Designing a minibinder against Bradyrhizobium cytochrome C

The target is cytochrome C from Bradyrhizobium.

Target sequence: MKLRGYSVALLMVCSLAPLAIAQSGQSNLNASPTNEQYVPRLGDIMIAVQTRHIKLWFAGKAQNWDLAAYELRQLKAGLLEAALLYEGIPVSNVTTMTKPVQSISDAIDAKDGKRFAKAVGELTDGCNSCHQTMQRGFVVIQTPTAGPFGDRSFAPSKKP

Starting binder sequence: MKIKPTLTEEEVKELVELLKDEKKSMGDDPDDYEEYYELASRAIHLAPEGEDKEELYNELIKK

Computed backbone of the complex, before any changes:
């Protein structure tokens, strides 16, 4: 079963929009680097990864382990995307980060908030180590102290 | 920073291991892993000509 027809419908909607976007007469600055697929800018990927890092932290702090696992998967996917798309990001840097990612996953499986917080700290150190390697040491990530998501509940679903 | 035109053989090896580990953690609900399937598909597309793309598809996509 695949009730994945929505994915096809989503692609069809995106296909109908490209004609308006593909009015490439706007400027050379809008020229796709191009081929058939959208390629996000590295900064946009890193914004998404940062968002997942914040959500992961607050999910684990609230002991919403299902949400923490979901956000961890999304964070890992963003790191893989960056390494897959951009020459300056070696896949081996993502491979090195799988150790703290696995430690977070293990803490989630154990429902252990103390191990979780420590493992997120290790992941955060990995973020900064990669930024140093990329000559972006002025980009410093820390374990979140507050989140920007005033409209998001991190509490586990009901049925306590 | 420049977009990769294709993956090297070494990058394919490393990505395949990472993606296989992710696939192993997935359940039967692929909607939770839509990004996995997009990444795997893109890795197959960017694999160099010396790689057997049908075998990569069988390893990464087909179940």
């Amino acid at each position: 079963m695949k009730l994945r027809g929505y994915s096809v419908a989503l692609l069809m909607v995106c296909s109908l929009a490209p004609l308006a976007i593909a009015q490439s007469g706007q400027s050379n600055l809008n020229a796709s680097p191009t081929n058939e697929q959208y390629v996000p800018r590295l900064g946009d990927i890193m914004i998404a990864v940062q968002t997942r890092h914040i959500k992961l932290w607050f999910a684990g702090k609230a002991q919403n382990w299902d949400l923490a696992a979901y956000e961890l998967r999304q964070l890992k996917a963003g790191l893989l995307e960056a390494a897959l798309l951009y020459e300056g990001i070696p896949v081996s840097n993502v491979t090195t980060m799988t150790k703290p990612v696995q430690s977070i996953s293990d803490a989630i499986d154990a429902k252990d908030g103390k191990r979780f917080a420590k493992a997120v700290g290790e992941l955060t150190d990995g973020c900064n180590s990669c930024h140093q390697t990329m000559q972006r040491g002025f980009v410093v990530i820390q374990t979140p102290t507050a989140g920007p998501f005033g409209d998001r509940s991190f509490a586990p679903s009901k049925k306590p | 920073m420049k977009i990769k035109p294709t993956l090297t053989e070494e990058e394919v090896k490393e990505l395949v291991e990472l993606l296989k580990d992710e696939k192993k953690s997935m359940g039967d609900d692929p909607d939770d892993y839509e990004e996995y399937y997009e990444l795997a598909s893109r890795a197959i597309h960017l694999a160099p000509e010396g790689e057997d793309k049908e075998e990569l598809y069988n390893e990464l996509i087909k179940k």

All structures and outcomes described here are computed predictions, and none has been measured in an experiment.

1. The first candidate combines p.Met1Phe in the binder's N-terminal loop, p.Leu18Lys in helix 1 and p.Arg42Thr in helix 2. The starting design, which serves as the running best, cannot be placed reliably on the target, so what these residues touch is unknown. Judged against it, the variant's predicted hold on the target is looser. The variant has no dependable placement either, leaving no contacts to explain the loss, and the mutations are dropped.

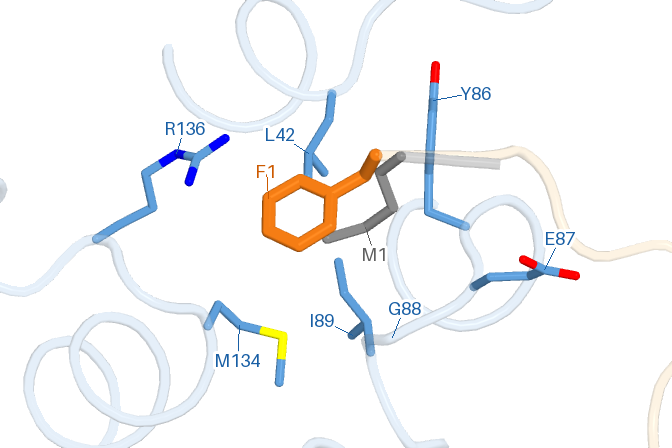
The p.Met1Phe site, with the old side chain in gray, the new one in orange and target residues, including Leu42, Tyr86 and Ile89, in blue. Only one of the repeated predictions is pictured each time, with dashes for its possible hydrogen bonds; some don't hold up in repeat predictions, and the text doesn't count them.

2. This candidate pairs p.Ile3Trp in the N-terminal loop with p.Glu35Asn in helix 2, where neither original residue has known partners. According to the structural model, the pair leaves binding about the same. Binder Trp3 rests against target Val39, while binder Asn35 hydrogen-bonds to target Gln74 and lies against Ala77. Plausible contacts evidently do not guarantee an improvement, and the starting design stays.

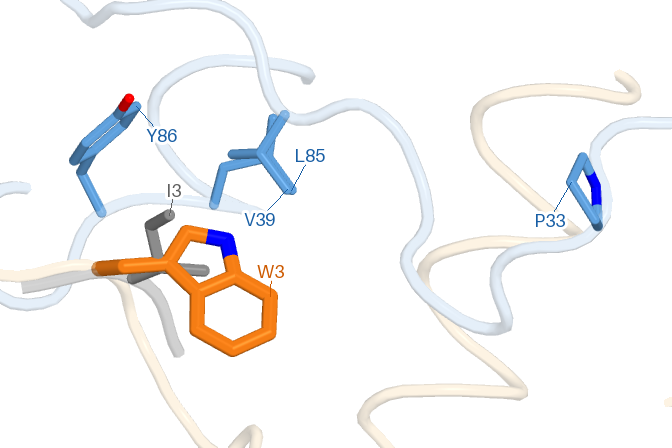
The p.Ile3Trp site with target Pro33, Val39, Leu85 and Tyr86.

3. The mutations p.Lys2Glu in the N-terminal loop and p.Arg42Glu in helix 2 reverse two positive charges whose contacts in the running best are unresolved. For the binder in complex with the target, this is predicted to be an affinity-reducing change. Neither glutamate can be located with confidence. Extra negative charge on an already acidic binder may be unhelpful, but no contact confirms this, and both mutations are discarded.

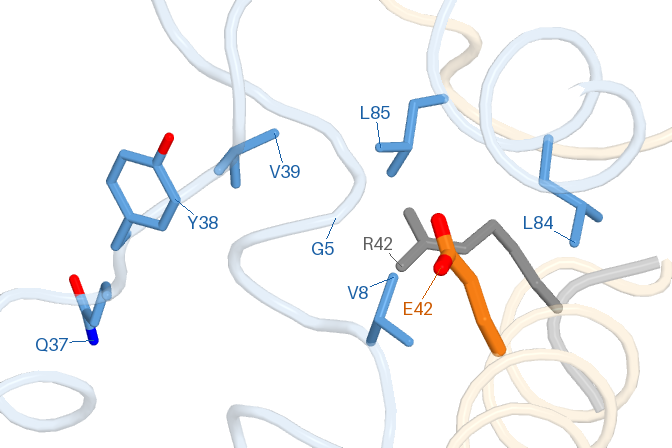
The p.Arg42Glu site with target residues including Val39, Leu84 and Leu85.

4. Here p.Ile3Ala shrinks a hydrophobic side chain in the N-terminal loop, and p.Leu39Phe enlarges one in helix 2. The original contacts of both are unknown. In the model, the combination likely disfavors complex formation. Its docking is too uncertain to show whether the lost bulk or the added ring is responsible, and neither is kept.

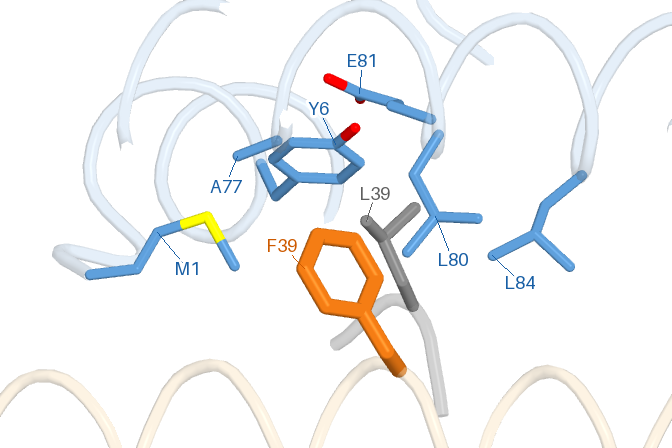
The p.Leu39Phe site with target residues including Ala77, Leu80, Glu81 and Leu84.

5. Two helix 1 residues without assigned partners change together: p.Glu11Met removes a charge, and p.Leu18Gln makes a hydrophobic position polar. With this pair, predicted binding goes down, and no trustworthy interface emerges. Both candidates that replace binder Leu18 with a polar residue have fared worse, which suggests that its hydrophobicity matters, although each carries other mutations. The running best is unchanged.

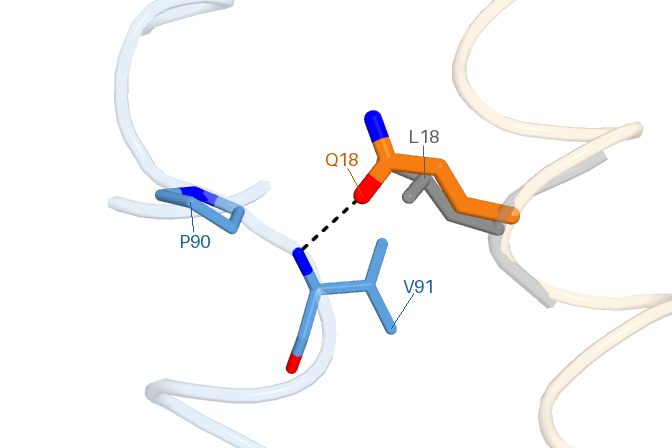
The p.Leu18Gln site with target Pro90 and Val91, the old binder superimposed on the new pose.

6. The single mutation p.Lys4Phe puts an aromatic ring in the N-terminal loop, replacing a flexible cation whose contacts are undetermined. Judged against the running best, the variant's modelled grip on the target is looser. The ring has no reliable position on the target, so a preference for a long, positively charged side chain here is only an inference. Lysine stays.

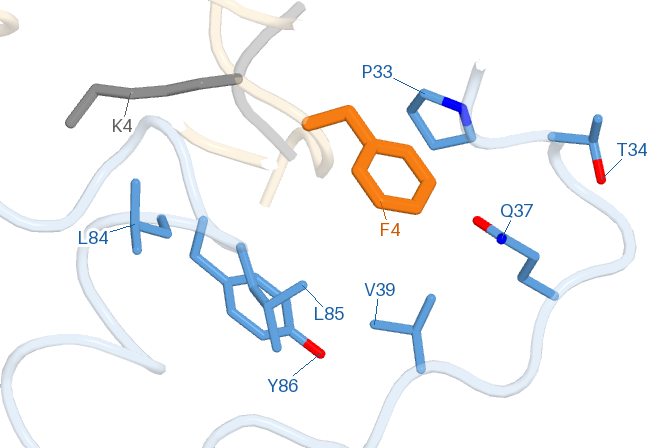
The p.Lys4Phe site with target residues including Pro33, Val39, Leu85 and Tyr86.

7. This candidate shortens two acidic side chains, through p.Glu22Asp in helix 1 and p.Glu35Asp in helix 2, and reverses a helix 2 charge through p.Glu34Arg. None of the three glutamates has established contacts. According to the structural model, the set leaves binding essentially unaffected. The complex remains poorly defined, and three neutral mutations cannot be distinguished from effects that cancel. None is carried forward.

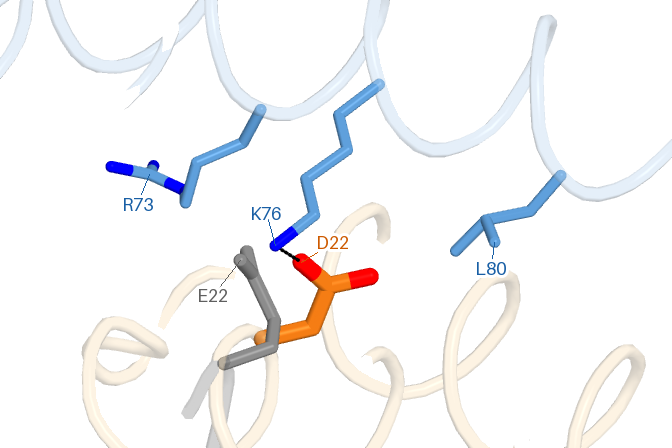
The p.Glu22Asp site with target Arg73, Lys76 and Leu80.

8. In the loop after helix 1, p.Met26Ile substitutes a branched hydrophobic residue for a flexible one with no known partner. For the complex, this is computed to be a roughly affinity-neutral change. Binder Ile26 makes no persistent contact with the target, which probably explains why the exchange matters so little. Methionine is retained.

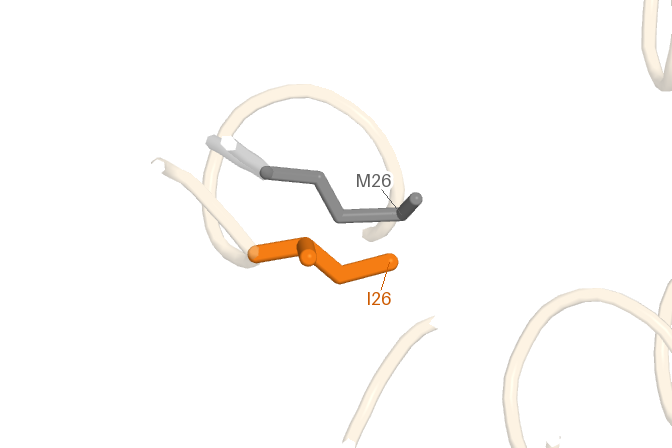
The p.Met26Ile site, with the old binder superimposed on the new pose and no target residue near enough to be drawn.

9. The mutation p.Lys4His returns to the N-terminal loop lysine, whose partners are still unresolved. The prediction is that it likely disfavors complex formation, and again no firm contacts can be assigned. Histidine, like phenylalanine, offers a ring with less reach than lysine, and it is mostly uncharged at neutral pH. The two single mutations together suggest that binder position 4 needs length, positive charge or both, so lysine remains.

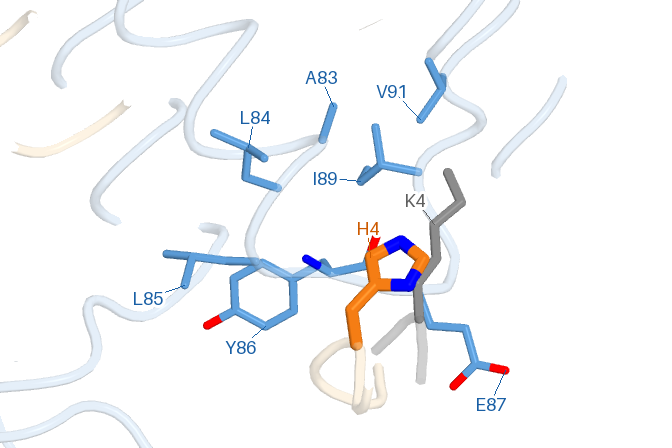
The p.Lys4His site with target residues including Ala83, Leu85, Glu87 and Ile89.

10. In helix 1, p.Glu14Arg replaces an acid of unknown contacts with a longer, basic side chain. On this charge reversal, computed binding goes down. The binder's position is again uncertain, so contacts offer no explanation. The starting design is still the running best.

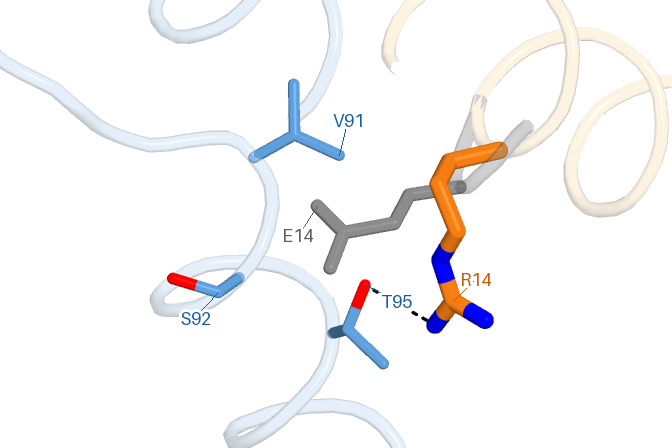
The p.Glu14Arg site with target Val91, Ser92 and Thr95.

11. The mutation p.Glu22Gln turns a helix 1 carboxylate, with no assigned partners, into an amide of nearly the same size. Judged against the running best, the variant's predicted hold on the target is far firmer. The binder now has a defined position, in which its Gln22 hydrogen-bonds to the backbone of target Arg73 and lies against target Lys76 and Leu80. An amide can donate a hydrogen bond to a backbone carbonyl, which a carboxylate cannot, and it costs less to bury beside a leucine. This likely explains the gain, and it fits the lack of improvement in candidate 7, where aspartate keeps the charge. This candidate becomes the running best.

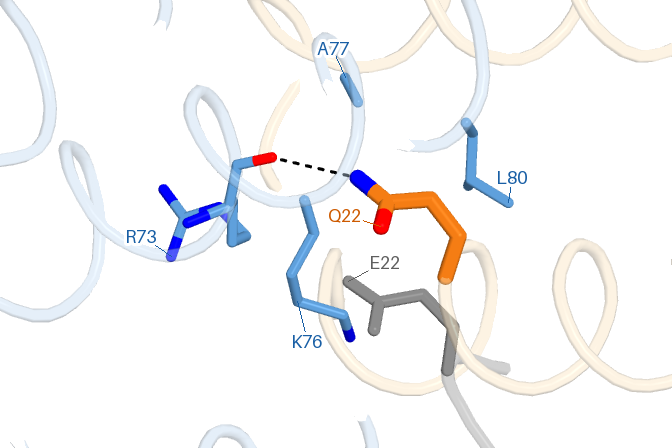
The p.Glu22Gln site with target Arg73, Lys76, Ala77 and Leu80.

12. This candidate adds p.Ser25Ala in helix 1 and p.Asp32Glu in helix 2. Binder Ser25 lies against target Arg73 and hydrogen-bonds to Lys76, while binder Asp32 forms a salt bridge with target Arg73 and a hydrogen bond with Gln74. According to the structural model, the pair increases binding. Binder Ala25 still touches target Arg73, and binder Glu32 keeps the salt bridge while reaching target Tyr70. Both hydrogen bonds disappear, as do links from binder Lys2 to target Glu87, binder Lys4 to the target Ile89 backbone, and binder Asp21 to target Lys76. The added packing and the greater helix propensity of both new residues may outweigh these losses, though neither mutation is tested alone. Both are carried forward.

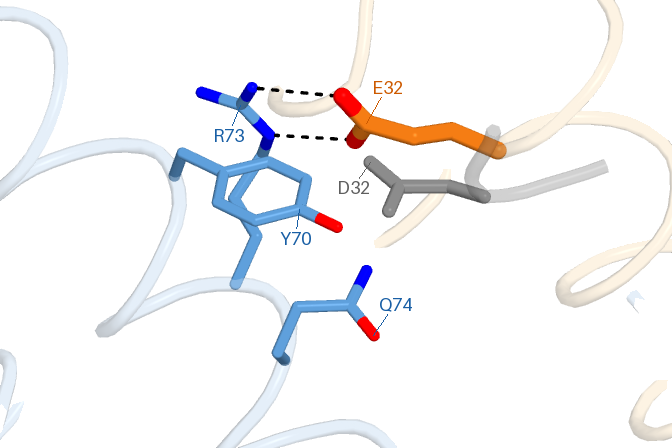
The p.Asp32Glu site with target Tyr70, Arg73 and Gln74.

13. Here p.Lys4Arg in the N-terminal loop accompanies p.Glu35Tyr and p.His45Tyr in helix 2. Binder Lys4 hydrogen-bonds to the backbone of target Ala83, touches Leu84, Tyr86 and Glu87, and pairs backbone to backbone with Leu85. Binder Glu35 hydrogen-bonds to target Gln74, and binder His45 has no lasting contact. For the complex, the three together are predicted to be a strongly affinity-enhancing change. Binder Arg4 keeps the lysine's contacts and adds a hydrogen bond to the target Ile89 backbone. Binder Tyr35 lies against target Ala77 and Glu81, hydrogen-bonding to Glu81 and to the Ala77 backbone, and binder Tyr45 covers target Ser32 and Pro33. Elsewhere, target Glu87 gains a salt bridge from binder Lys2 and packing from binder Pro5, and binder Glu14 moves its hydrogen bond from the target Ser92 backbone to Thr95. Arginine plausibly suits this target loop by preserving length and charge while offering more donors, and the tyrosines probably bury more surface. The credit cannot be divided, and all three enter the running best.

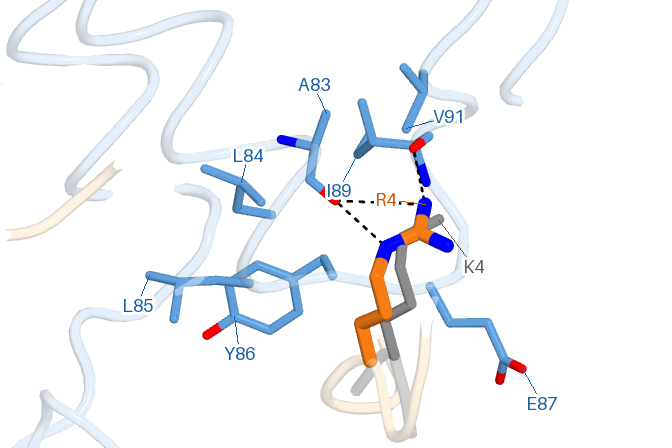
The p.Lys4Arg site with target residues including Ala83, Leu85, Glu87 and Ile89, the old binder superimposed on the new pose.

14. This candidate combines p.Asp21Ser and p.Ala25Arg in helix 1 with p.Leu46Phe in helix 2. Binder Asp21 only grazes target Lys76, binder Ala25 sits against target Arg73, and binder Leu46 rests on target Leu84. In the model, the set likely disfavors complex formation, and by a wide margin. Binder Ser21 hydrogen-bonds to target Lys76. Binder Arg25 hydrogen-bonds through its backbone to target Arg73, and also gains a hydrogen bond to target Ser105 and a salt bridge with Asp109, while binder Glu32 adds packing against target Arg73. However, binder Phe46 merely brushes target Leu84 and Leu85, and the binder loses Arg4 packing, Pro5 packing and the Glu14 hydrogen bond at target Leu84, Glu87 and Thr95, respectively. A poorer fit around target Leu84 may cost more than the new polar contacts return, though no single mutation can be blamed. All are dropped.

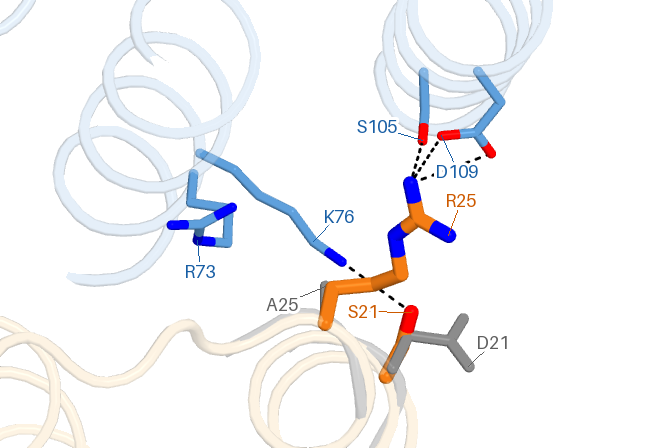
The p.Ala25Arg and p.Asp21Ser sites with target Arg73, Lys76, Ser105 and Asp109.

15. The mutation p.Leu15Tyr enlarges a helix 1 residue that nestles against target Leu84 and Val91. With tyrosine here, predicted binding stays about where it was. Binder Tyr15 keeps both contacts, touches target Leu80 and hydrogen-bonds to its backbone, but binder Leu39 loses contact with target Ala77 and Leu80. The ring seems to gain its contacts at a neighbor's expense, and leucine is retained.

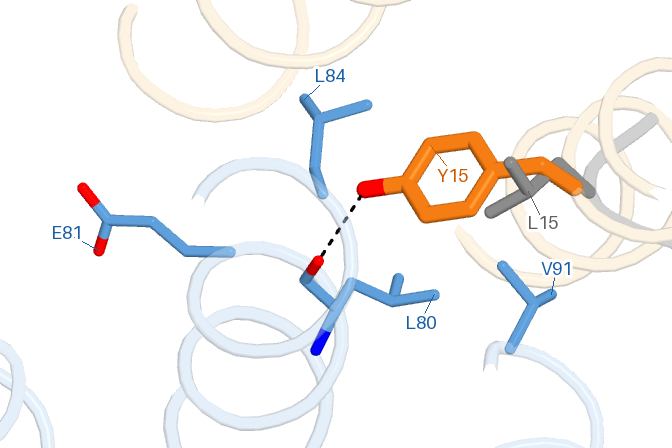
The p.Leu15Tyr site with target Leu80, Glu81, Leu84 and Val91.

16. This candidate joins p.Glu11His and p.Asp21Glu in helix 1 with p.Tyr45Thr in helix 2. Binder Glu11 touches target Val91, binder Asp21 is just within reach of target Lys76, and binder Tyr45 lies over target Ser32 and Pro33. Judged against the running best, the variant's expected hold on the target is looser. Binder His11 still meets target Val91 and binder Glu21 forms a salt bridge with target Lys76, but binder Thr45 has no stable partner. Binder Glu14 gives up target Val91 and its hydrogen bond to Thr95, and binder Leu18 leaves target Val94, both now resting against Thr95. Binder Arg4 gains a hydrogen bond to the target Tyr86 backbone. The lost aromatic packing or the rearranged helix 1 contacts could explain the decline, and the mutations are not kept.

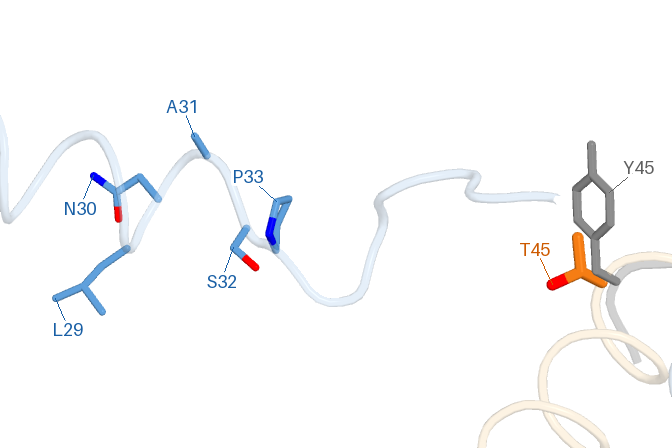
The p.Tyr45Thr site with target residues including Ala31, Ser32 and Pro33.

The best design overall is candidate 13, which carries p.Lys4Arg, p.Glu22Gln, p.Ser25Ala, p.Asp32Glu, p.Glu35Tyr and p.His45Tyr. It is predicted to bind far better than the starting design, and its interface is modelled with confidence.

Final binder sequence: MKIRPTLTEEEVKELVELLKDQKKAMGDDPDEYEYYYELASRAIYLAPEGEDKEELYNELIKK

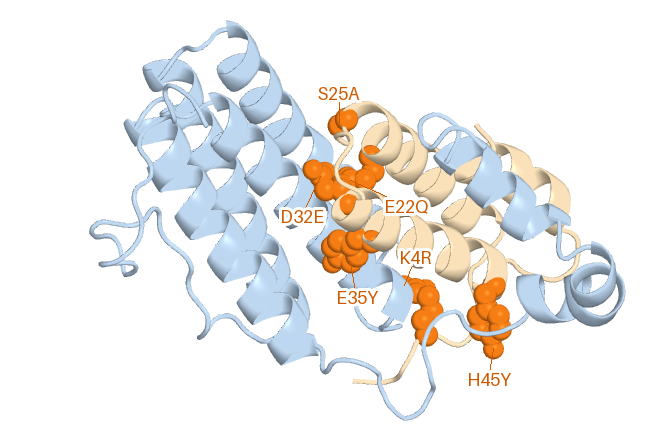
The whole final complex, with the target in pale blue, the binder in pale orange and the side chains that differ from the start as orange spheres.

Against this target, the predictions favor a hydrophobic center bordered by hydrogen bonds to the target's backbone. Binder Leu15, Leu18, Leu39 and Leu46 cover the patch formed by target Leu80, Leu84, Val91 and Val94, with binder Arg42 lying across target Pro33, Leu84 and Leu85. The clearest single preference is for a neutral hydrogen-bond donor, glutamine, at binder position 22, beside target Arg73 and Leu80. At binder position 4, a long, positively charged donor is favored for the target backbone from Ala83 to Ile89.

Other preferences rest on mutations made in groups. They include a small residue at binder position 25 and glutamate at 32, both against target Arg73, and tyrosines at binder positions 35 and 45, the first against target Ala77 and Glu81 and the second against Ser32 and Pro33.

The predictions argue against an acid at binder position 22, phenylalanine or histidine at 4, and arginine at 14. Less certainly, they disfavor polar residues at 18, added bulk at 25 or 46, and loss of the ring at 45. They favor preserving the packing around target Leu84 and Pro33 over adding salt bridges to target Lys76 or Asp109.